Reading a nanobody interface with a radical SAM protein

The starting design is a nanobody set against a bacterial radical SAM protein of the TIGR01212 family.

Target sequence: MRTLYDEALAEEDVIGLSIGTRPDCLAPETIALLKEYSQKYHVWLELGLQSVHDKTLQLINRGHNFQQFLDAVRACAGGSLNICVHIIIGLPGESDKDVLQTAQSIAALPINGIKIHSLLALEGTTLGEMYKKESIKLISKEKYVSLVADVLEILPSTMVIQRLTADGYRDIFLAPGWAMNKLDVLNSINKELERRDSYQGKHYR

Starting nanobody: EVQLVESGGGLVQTGDSLRLSCAASGSGFSRNAVAWFRQAPGKQRELVARVDSGGSTTYADFAKVRFTISRDTAKQTVYLQMSSLRPEDTAVYYCAVLRFINPYWGQGTQVTVSS

The two are predicted to dock like this:
Amino acid sequence: MRTLYDEALAEEDVIGLSIGTRPDCLAPETIALLKEYSQKYHVWLELGLQSVHDKTLQLINRGHNFQQFLDAVRACAGGSLNICVHIIIGLPGESDKDVLQTAQSIAALPINGIKIHSLLALEGTTLGEMYKKESIKLISKEKYVSLVADVLEILPSTMVIQRLTADGYRDIFLAPGWAMNKLDVLNSINKELERRDSYQGKHYR
Amino acid sequence: EVQLVESGGGLVQTGDSLRLSCAASGSGFSRNAVAWFRQAPGKQRELVARVDSGGSTTYADFAKVRFTISRDTAKQTVYLQMSSLRPEDTAVYYCAVLRFINPYWGQGTQVTVSS
Repeated sequence: MRTLYDEALAEEDVIGLSIGTRPDCLAPETIALLKEYSQKYHVWLELGLQSVHDKTLQLINRGHNFQQFLDAVRACAGGSLNICVHIIIGLPGESDKDVLQTAQSIAALPINGIKIHSLLALEGTTLGEMYKKESIKLISKEKYVSLVADVLEILPSTMVIQRLTADGYRDIFLAPGWAMNKLDVLNSINKELERRDSYQGKHYR
Repeated sequence: EVQLVESGGGLVQTGDSLRLSCAASGSGFSRNAVAWFRQAPGKQRELVARVDSGGSTTYADFAKVRFTISRDTAKQTVYLQMSSLRPEDTAVYYCAVLRFINPYWGQGTQVTVSS
């Protein structure tokens, strides 16, 4: 682990380090190493949470629960290490309230950044098979835009918004069609905030 | 994190059989569906065969009779047994761990079937 990080940081053009992982894959030794490097370099740790609801995490077969995420955040917080969280809006079985509860939980944690992703149906995945069989409906663009605006209003203004659109796999993408037009989605979110006369952090606390 | 390494590709003749292997390292292999995809020149990547954690299989129509997917959980390995190969089976074959919402890919192995 250290050798790999040293090689990455030895590159002349590298200013910092960004590492993505699941909360359940983060060993104490890795945390200690990341904290050490964060004293000298700009380091981001990206944690895939998706939802705070354990029922949802079990449904989508994540390898962690919310408590493991909390433990990872607690172990990493309090230093120079920047924490970015990943969440998905439109997960099966989640209501608007469930999404907002995820946002509230994140807003209360020492988290420095967030990536917000819409749910995609991809060829071969369990969700993709359910989509092709018409046994599941994906979130509409209008609902996604509305929920993203709601989430942004709840998040502290100091939290870096690193992504608001889907992380697509174009060659295996099935649905929803609107998610592939990233610029349209971003413009729609901006227009919704403008319509509300609103901004990130308006409802924080 | 899972790492996937495919092997067993190569140049074969029409009518031949070939067995592809995909060795996984790391966690998560046994909990997820595993699949083979292929990508022919100028085409989009397409599903060939899928096996879930309970052993249930799904095949593309072109593969249903001629190909068999299997997994060995103890060895963390998935196989694609291909028989009666045809020139249209020429492609790069990719192993994937298929999580509920996101795939994880290997590097691919080339299969070329000459007439």

Numbering runs sequentially along each chain, without an antibody scheme. In the binder's CDR3 loop, Phe100 and Ile101 cover a largely hydrophobic patch around target Leu127, while binder Pro103 and Trp105 meet target Ile172. Framework residues Phe37 and Leu47 rest against target Glu123, and binder Arg45 forms a salt bridge with target Asp171. All structures and effects on binding here are computed, not measured.

Binder Arg99, in CDR3, lies near target Arg22 and Arg62. What happens on mutating arginine 99 to threonine?

Prediction: The modelled interface improves, and the mutation is kept. Thr99 only grazes target Thr125 and Thr126, so the gain probably comes from relieving repulsion between positive charges.

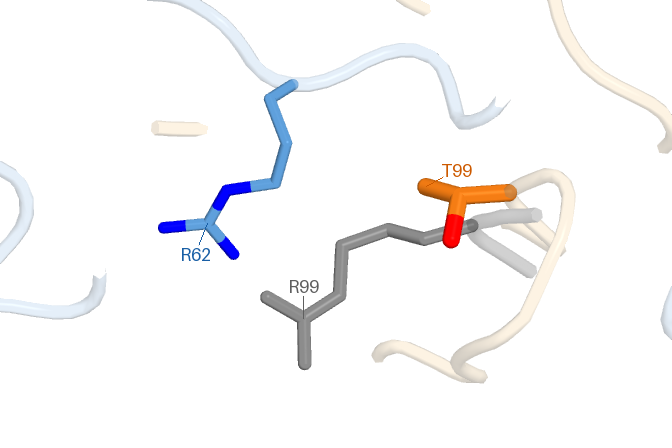
Arginine 99 to threonine near target Arg62, with the old side chain gray, the new one orange and the target blue. Only one of the repeated predictions is pictured each time, with dashes for its possible hydrogen bonds; the text follows the consensus of the predictions, so the two can differ.

Binder Phe100 touches target Ile60, Thr126, Leu127 and Met130, with backbone hydrogen bonds to Thr126 and Leu127. What does phenylalanine 100 to tyrosine do?

Prediction: Computed binding is about the same, so Phe100 stays. Tyrosine preserves these contacts and adds target Leu59 and Pro92, while binder Pro103 loses target Leu122. The shared aromatic ring seems to do the work.

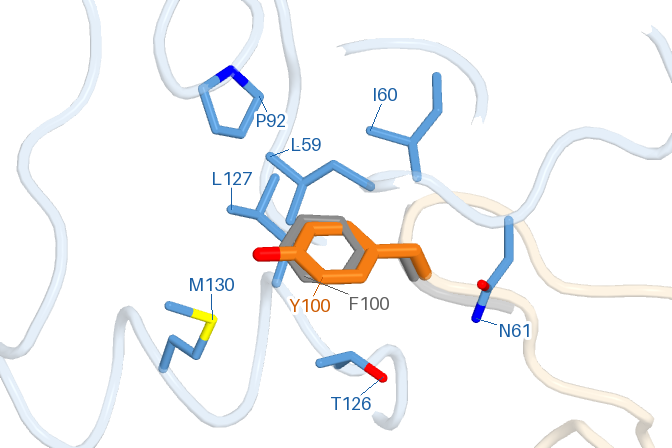
Phenylalanine 100 to tyrosine among target Leu59, Pro92 and Leu127.

In CDR3, binder Leu98 lies against target Gly124. How does leucine 98 to glutamine fare?

Prediction: The mutation is expected to reduce affinity and is dropped. Glutamine still meets Gly124, but binder Arg50 trades its hydrogen bond to that residue for a salt bridge with target Glu129, among other shifts. A polar amide may suit this close packing poorly.

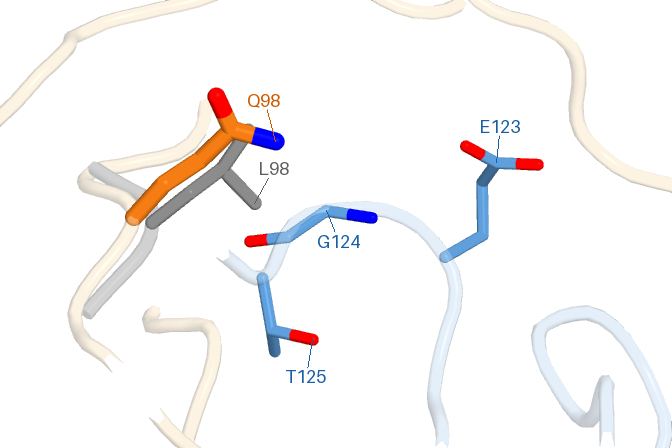
Leucine 98 to glutamine beside target Glu123, Gly124 and Thr125.

Further along CDR3, binder Pro103 contacts target Leu122, Tyr169 and Ile172. What follows from proline 103 to phenylalanine?

Prediction: The modelled interface deteriorates sharply, and proline stays. The nanobody can no longer be placed reliably, leaving no contacts to interpret. The large ring may not fit, or the loop may need proline's rigidity.

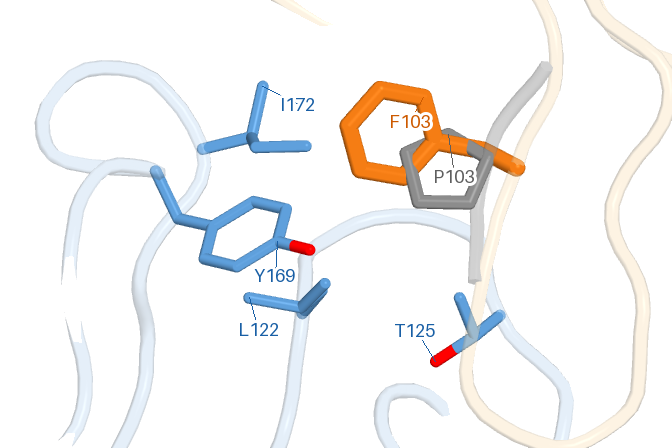
Proline 103 to phenylalanine near target Leu122, Tyr169 and Ile172.

Its CDR3 neighbour Asn102 only brushes target Thr125. What about asparagine 102 to tyrosine?

Prediction: This step is expected to enhance affinity, and Tyr102 joins the best design so far. Its ring reaches target Ile88 and Tyr169, probably burying surface that asparagine leaves open, although binder Pro103 lets go of target Leu122.

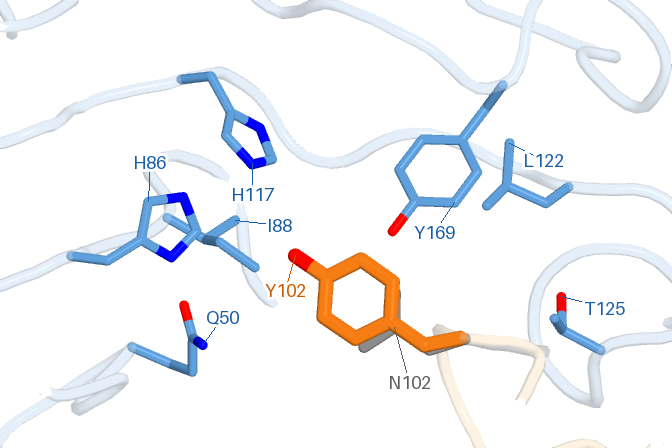
Asparagine 102 to tyrosine near target Ile88, Thr125 and Tyr169.

With Tyr102 in place, binder Phe100 still touches target Ile60, Thr126, Leu127 and Met130. How does phenylalanine 100 to tyrosine fare here?

Prediction: The modelled interface holds level, and Phe100 remains. Tyrosine adds target Leu59 and keeps the backbone hydrogen bonds, which need no hydroxyl group.

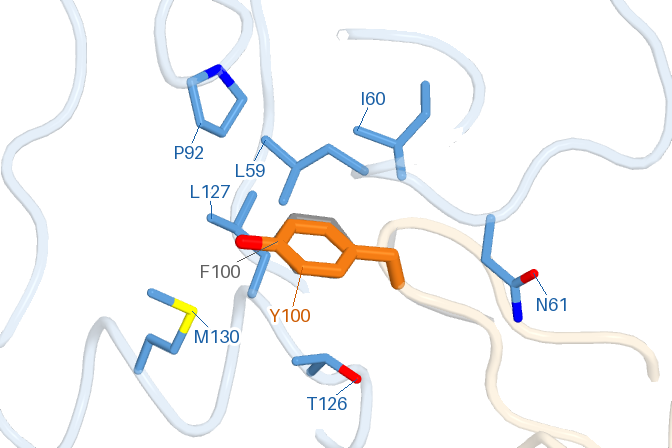
Phenylalanine 100 to tyrosine beside target Leu59, Thr126 and Leu127.

In CDR2, binder Arg50 hydrogen bonds to the backbone of target Gly124 and leans on target Glu129. What is the effect of arginine 50 to glycine?

Prediction: Predicted binding is far weaker, with no dependable arrangement of the complex, so Arg50 stays. Glycine has no side chain to reach the target loop, and the loss suggests that arginine is an anchor.

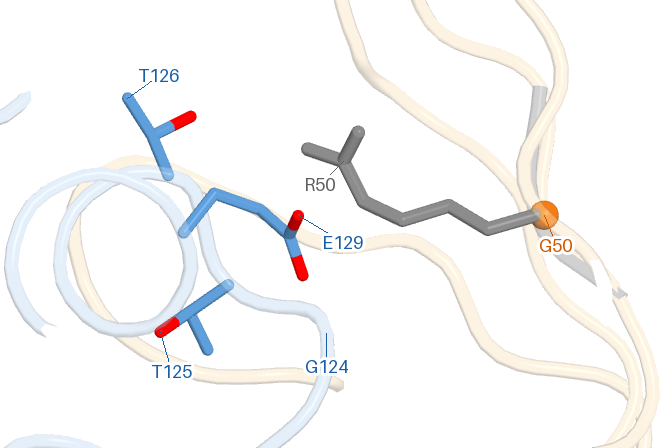
Arginine 50 to glycine, laid onto the earlier design's pose, near target Gly124 and Glu129.

Binder Val34, in CDR1, makes no steady target contact, while Phe100 occupies its patch around target Leu127. What if valine 34 to methionine accompanies phenylalanine 100 to tyrosine?

Prediction: Expected affinity hardly moves, and neither mutation is kept. Met34 finds no lasting partner, Tyr100 loses target Met130, and binder Ile101 gains target Ile60.

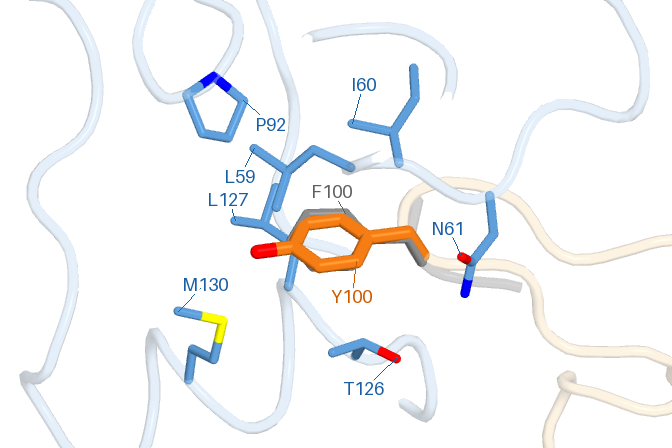
Phenylalanine 100 to tyrosine near target Ile60, Leu127 and Met130.

Binder Arg31, in CDR1, hydrogen bonds to target Asn61. What does arginine 31 to lysine bring?

Prediction: Computed binding is much the same, and Arg31 remains. Lysine merely skims Asn61, which suggests that this hydrogen bond contributes little.

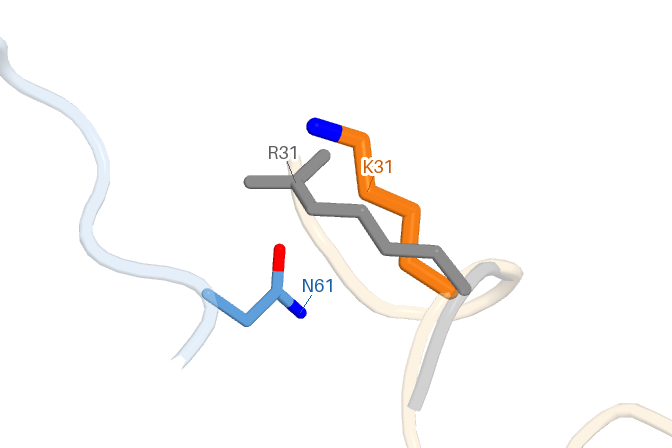
Arginine 31 to lysine beside target Asn61.

Binder Asn32, in CDR1, also hydrogen bonds to target Asn61, and binder Leu98 rests on target Gly124. How do asparagine 32 to leucine and leucine 98 to methionine fare together?

Prediction: Predicted binding is stronger, and both are carried forward. Leu32 lies against target Asn61, and Met98 spans target Gly124 and Thr125. Binder Thr99 now meets Asn61 too, while Phe100 gains a backbone hydrogen bond to it and contact with target Leu59. Closer packing is a plausible cause, but neither mutation can be credited alone.

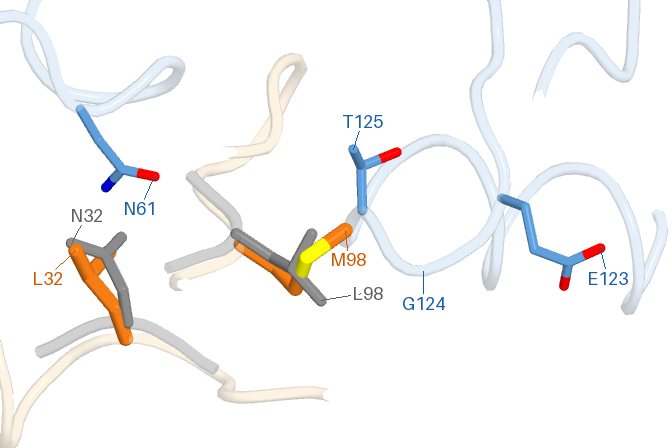
Asparagine 32 to leucine and leucine 98 to methionine, with target Asn61, Gly124 and Thr125.

Binder Ser56, in CDR2, has no consistent target contact. What comes of serine 56 to glutamate?

Prediction: The modelled interface is essentially unchanged, so serine stays. Glutamate also finds no partner, and its charge is probably too distant to matter.

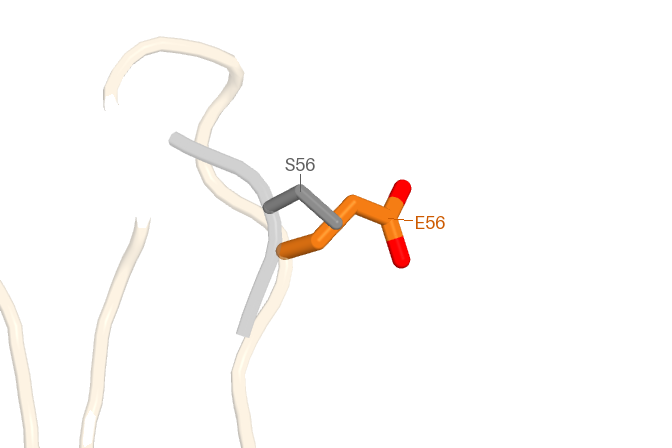
Serine 56 to glutamate, with no target residue close enough to draw.

In CDR3, binder Ile101 nestles against target Ile60, Leu119 and Leu127. How does the interface respond to isoleucine 101 to threonine?

Prediction: The modelled interface deteriorates, and isoleucine is retained. Threonine makes only glancing contacts around target Leu119, and binder Thr99 and Phe100 lose their hold on target Asn61. A smaller, more polar side chain likely fills this hydrophobic site poorly.

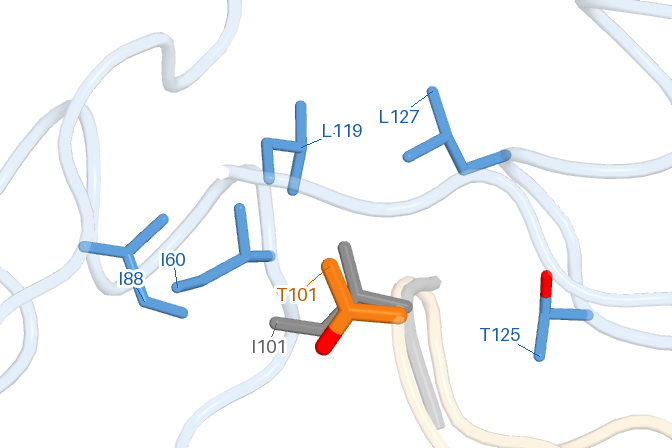
Isoleucine 101 to threonine among target Ile60, Leu119 and Leu127.

Binder Tyr102 now touches target Ile88, Leu122 and Tyr169. What happens with tyrosine 102 to tryptophan?

Prediction: Expected affinity is similar, and Tyr102 stays. Tryptophan keeps target Ile88 and Tyr169, gains Gln50 and Arg62, and loses Leu122. The retained contacts may be the ones that count.

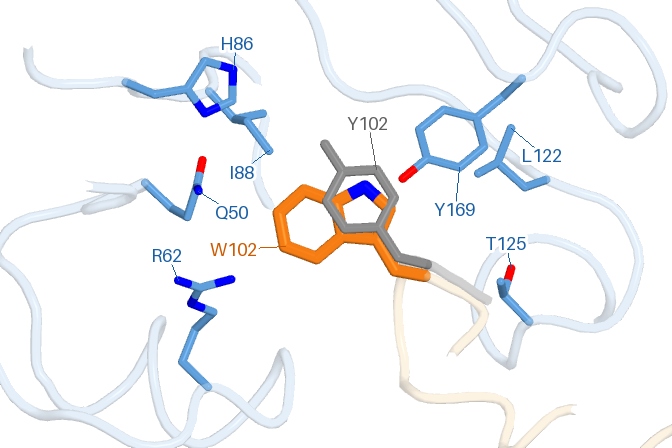
Tyrosine 102 to tryptophan near target Gln50, Arg62, Ile88 and Tyr169.

Binder Gly28, in CDR1, lacks a steady contact, while the patch under Phe100 now includes target Leu59 and Pro92. What about glycine 28 to isoleucine with phenylalanine 100 to tyrosine?

Prediction: Computed binding stays level, and neither is adopted. Ile28 does not engage the target, and Tyr100 reproduces phenylalanine's contacts.

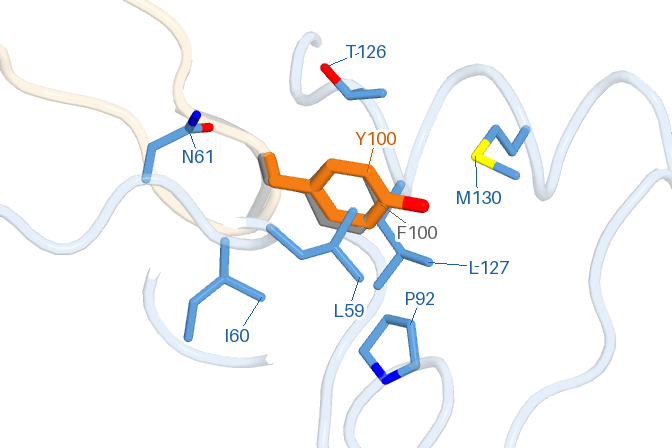
Phenylalanine 100 to tyrosine beside target Leu59, Asn61 and Pro92.

In the best design so far, binder Phe100 also still reaches target Met130. What does phenylalanine 100 to tyrosine do alone in this setting?

Prediction: The modelled interface is about as good as before, so Phe100 remains. Tyrosine loses Met130 but holds the other contacts, again suggesting that its hydroxyl offers no net benefit.

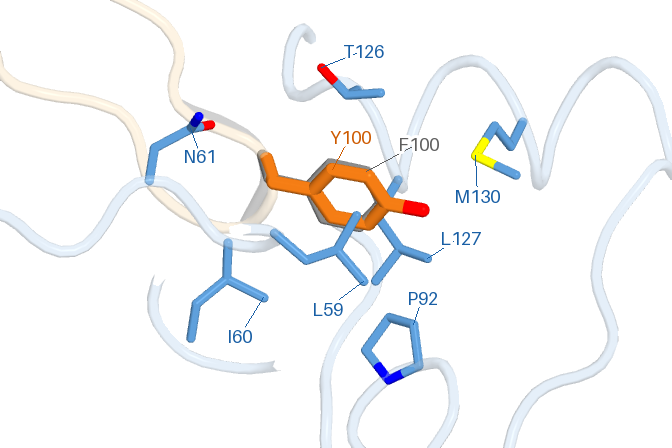
Phenylalanine 100 to tyrosine near target Thr126, Leu127 and Met130.

Binder Ile101 sits among target Ile60, Leu119 and Leu127. What results from isoleucine 101 to aspartate?

Prediction: This step is expected to reduce affinity and is discarded. Aspartate keeps only target Leu119, binder Leu32 and Thr99 lose target Asn61, and Phe100 loses target Leu59. Burying a charge among hydrocarbon side chains is probably costly and, as with threonine, packing is lost.

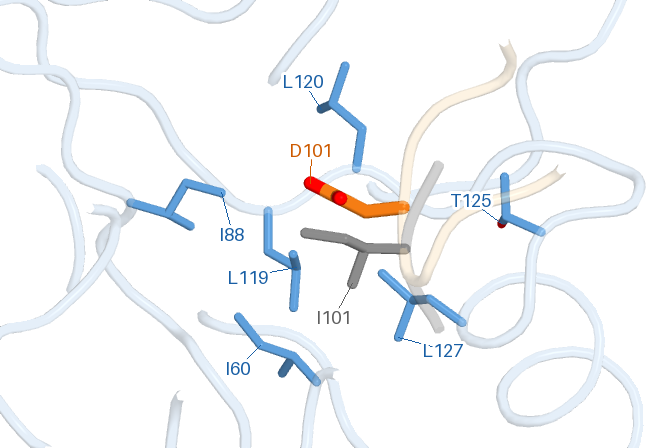
Isoleucine 101 to aspartate among target Ile60, Leu119 and Leu127.

Binder Tyr102 lies against target Ile88, Leu122 and Tyr169. How does tyrosine 102 to phenylalanine compare?

Prediction: Expected affinity is about equal, and tyrosine is kept. Phenylalanine loses target Leu122 but holds Ile88 and Tyr169, so the ring appears to matter more than the hydroxyl.

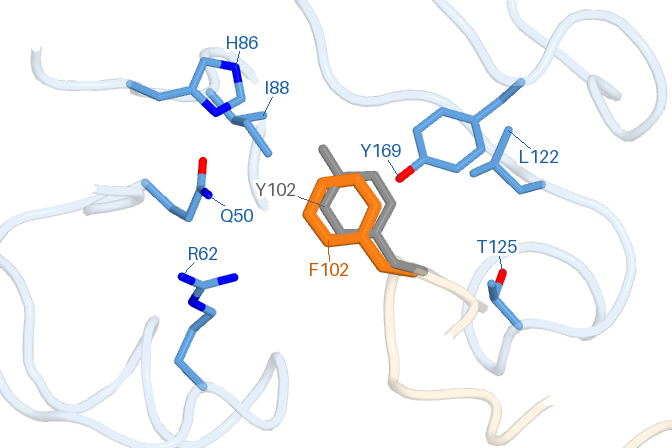
Tyrosine 102 to phenylalanine near target Ile88, Leu122 and Tyr169.

The best design overall combines asparagine 32 to leucine, leucine 98 to methionine, arginine 99 to threonine and asparagine 102 to tyrosine. Its interface is modelled with confidence, and its predicted binding is far stronger than that of the starting design.

Final nanobody: EVQLVESGGGLVQTGDSLRLSCAASGSGFSRLAVAWFRQAPGKQRELVARVDSGGSTTYADFAKVRFTISRDTAKQTVYLQMSSLRPEDTAVYYCAVMTFIYPYWGQGTQVTVSS

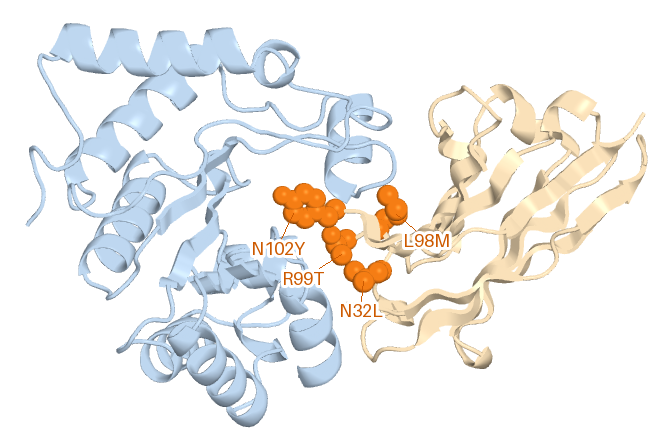
The final complex, with the target pale blue, the binder pale orange and the changed side chains as orange spheres.

Against this target, the predictions favor an interface carried by the binder's CDR3: phenylalanine or tyrosine at 100, hydrophobic isoleucine at 101, an aromatic ring at 102 to reach target Ile88 and Tyr169, and proline at 103. They also favor small, uncharged threonine at binder position 99 and, as a pair, nonpolar Leu32 and Met98. Binder Arg50 appears to anchor the target loop at Gly124, while the framework contacts persist but go untested.

The predictions disfavor arginine at binder position 99 beside the target's own arginines, glutamine at 98, small polar or charged residues at 101 and, most strongly, phenylalanine at 103 or glycine at 50.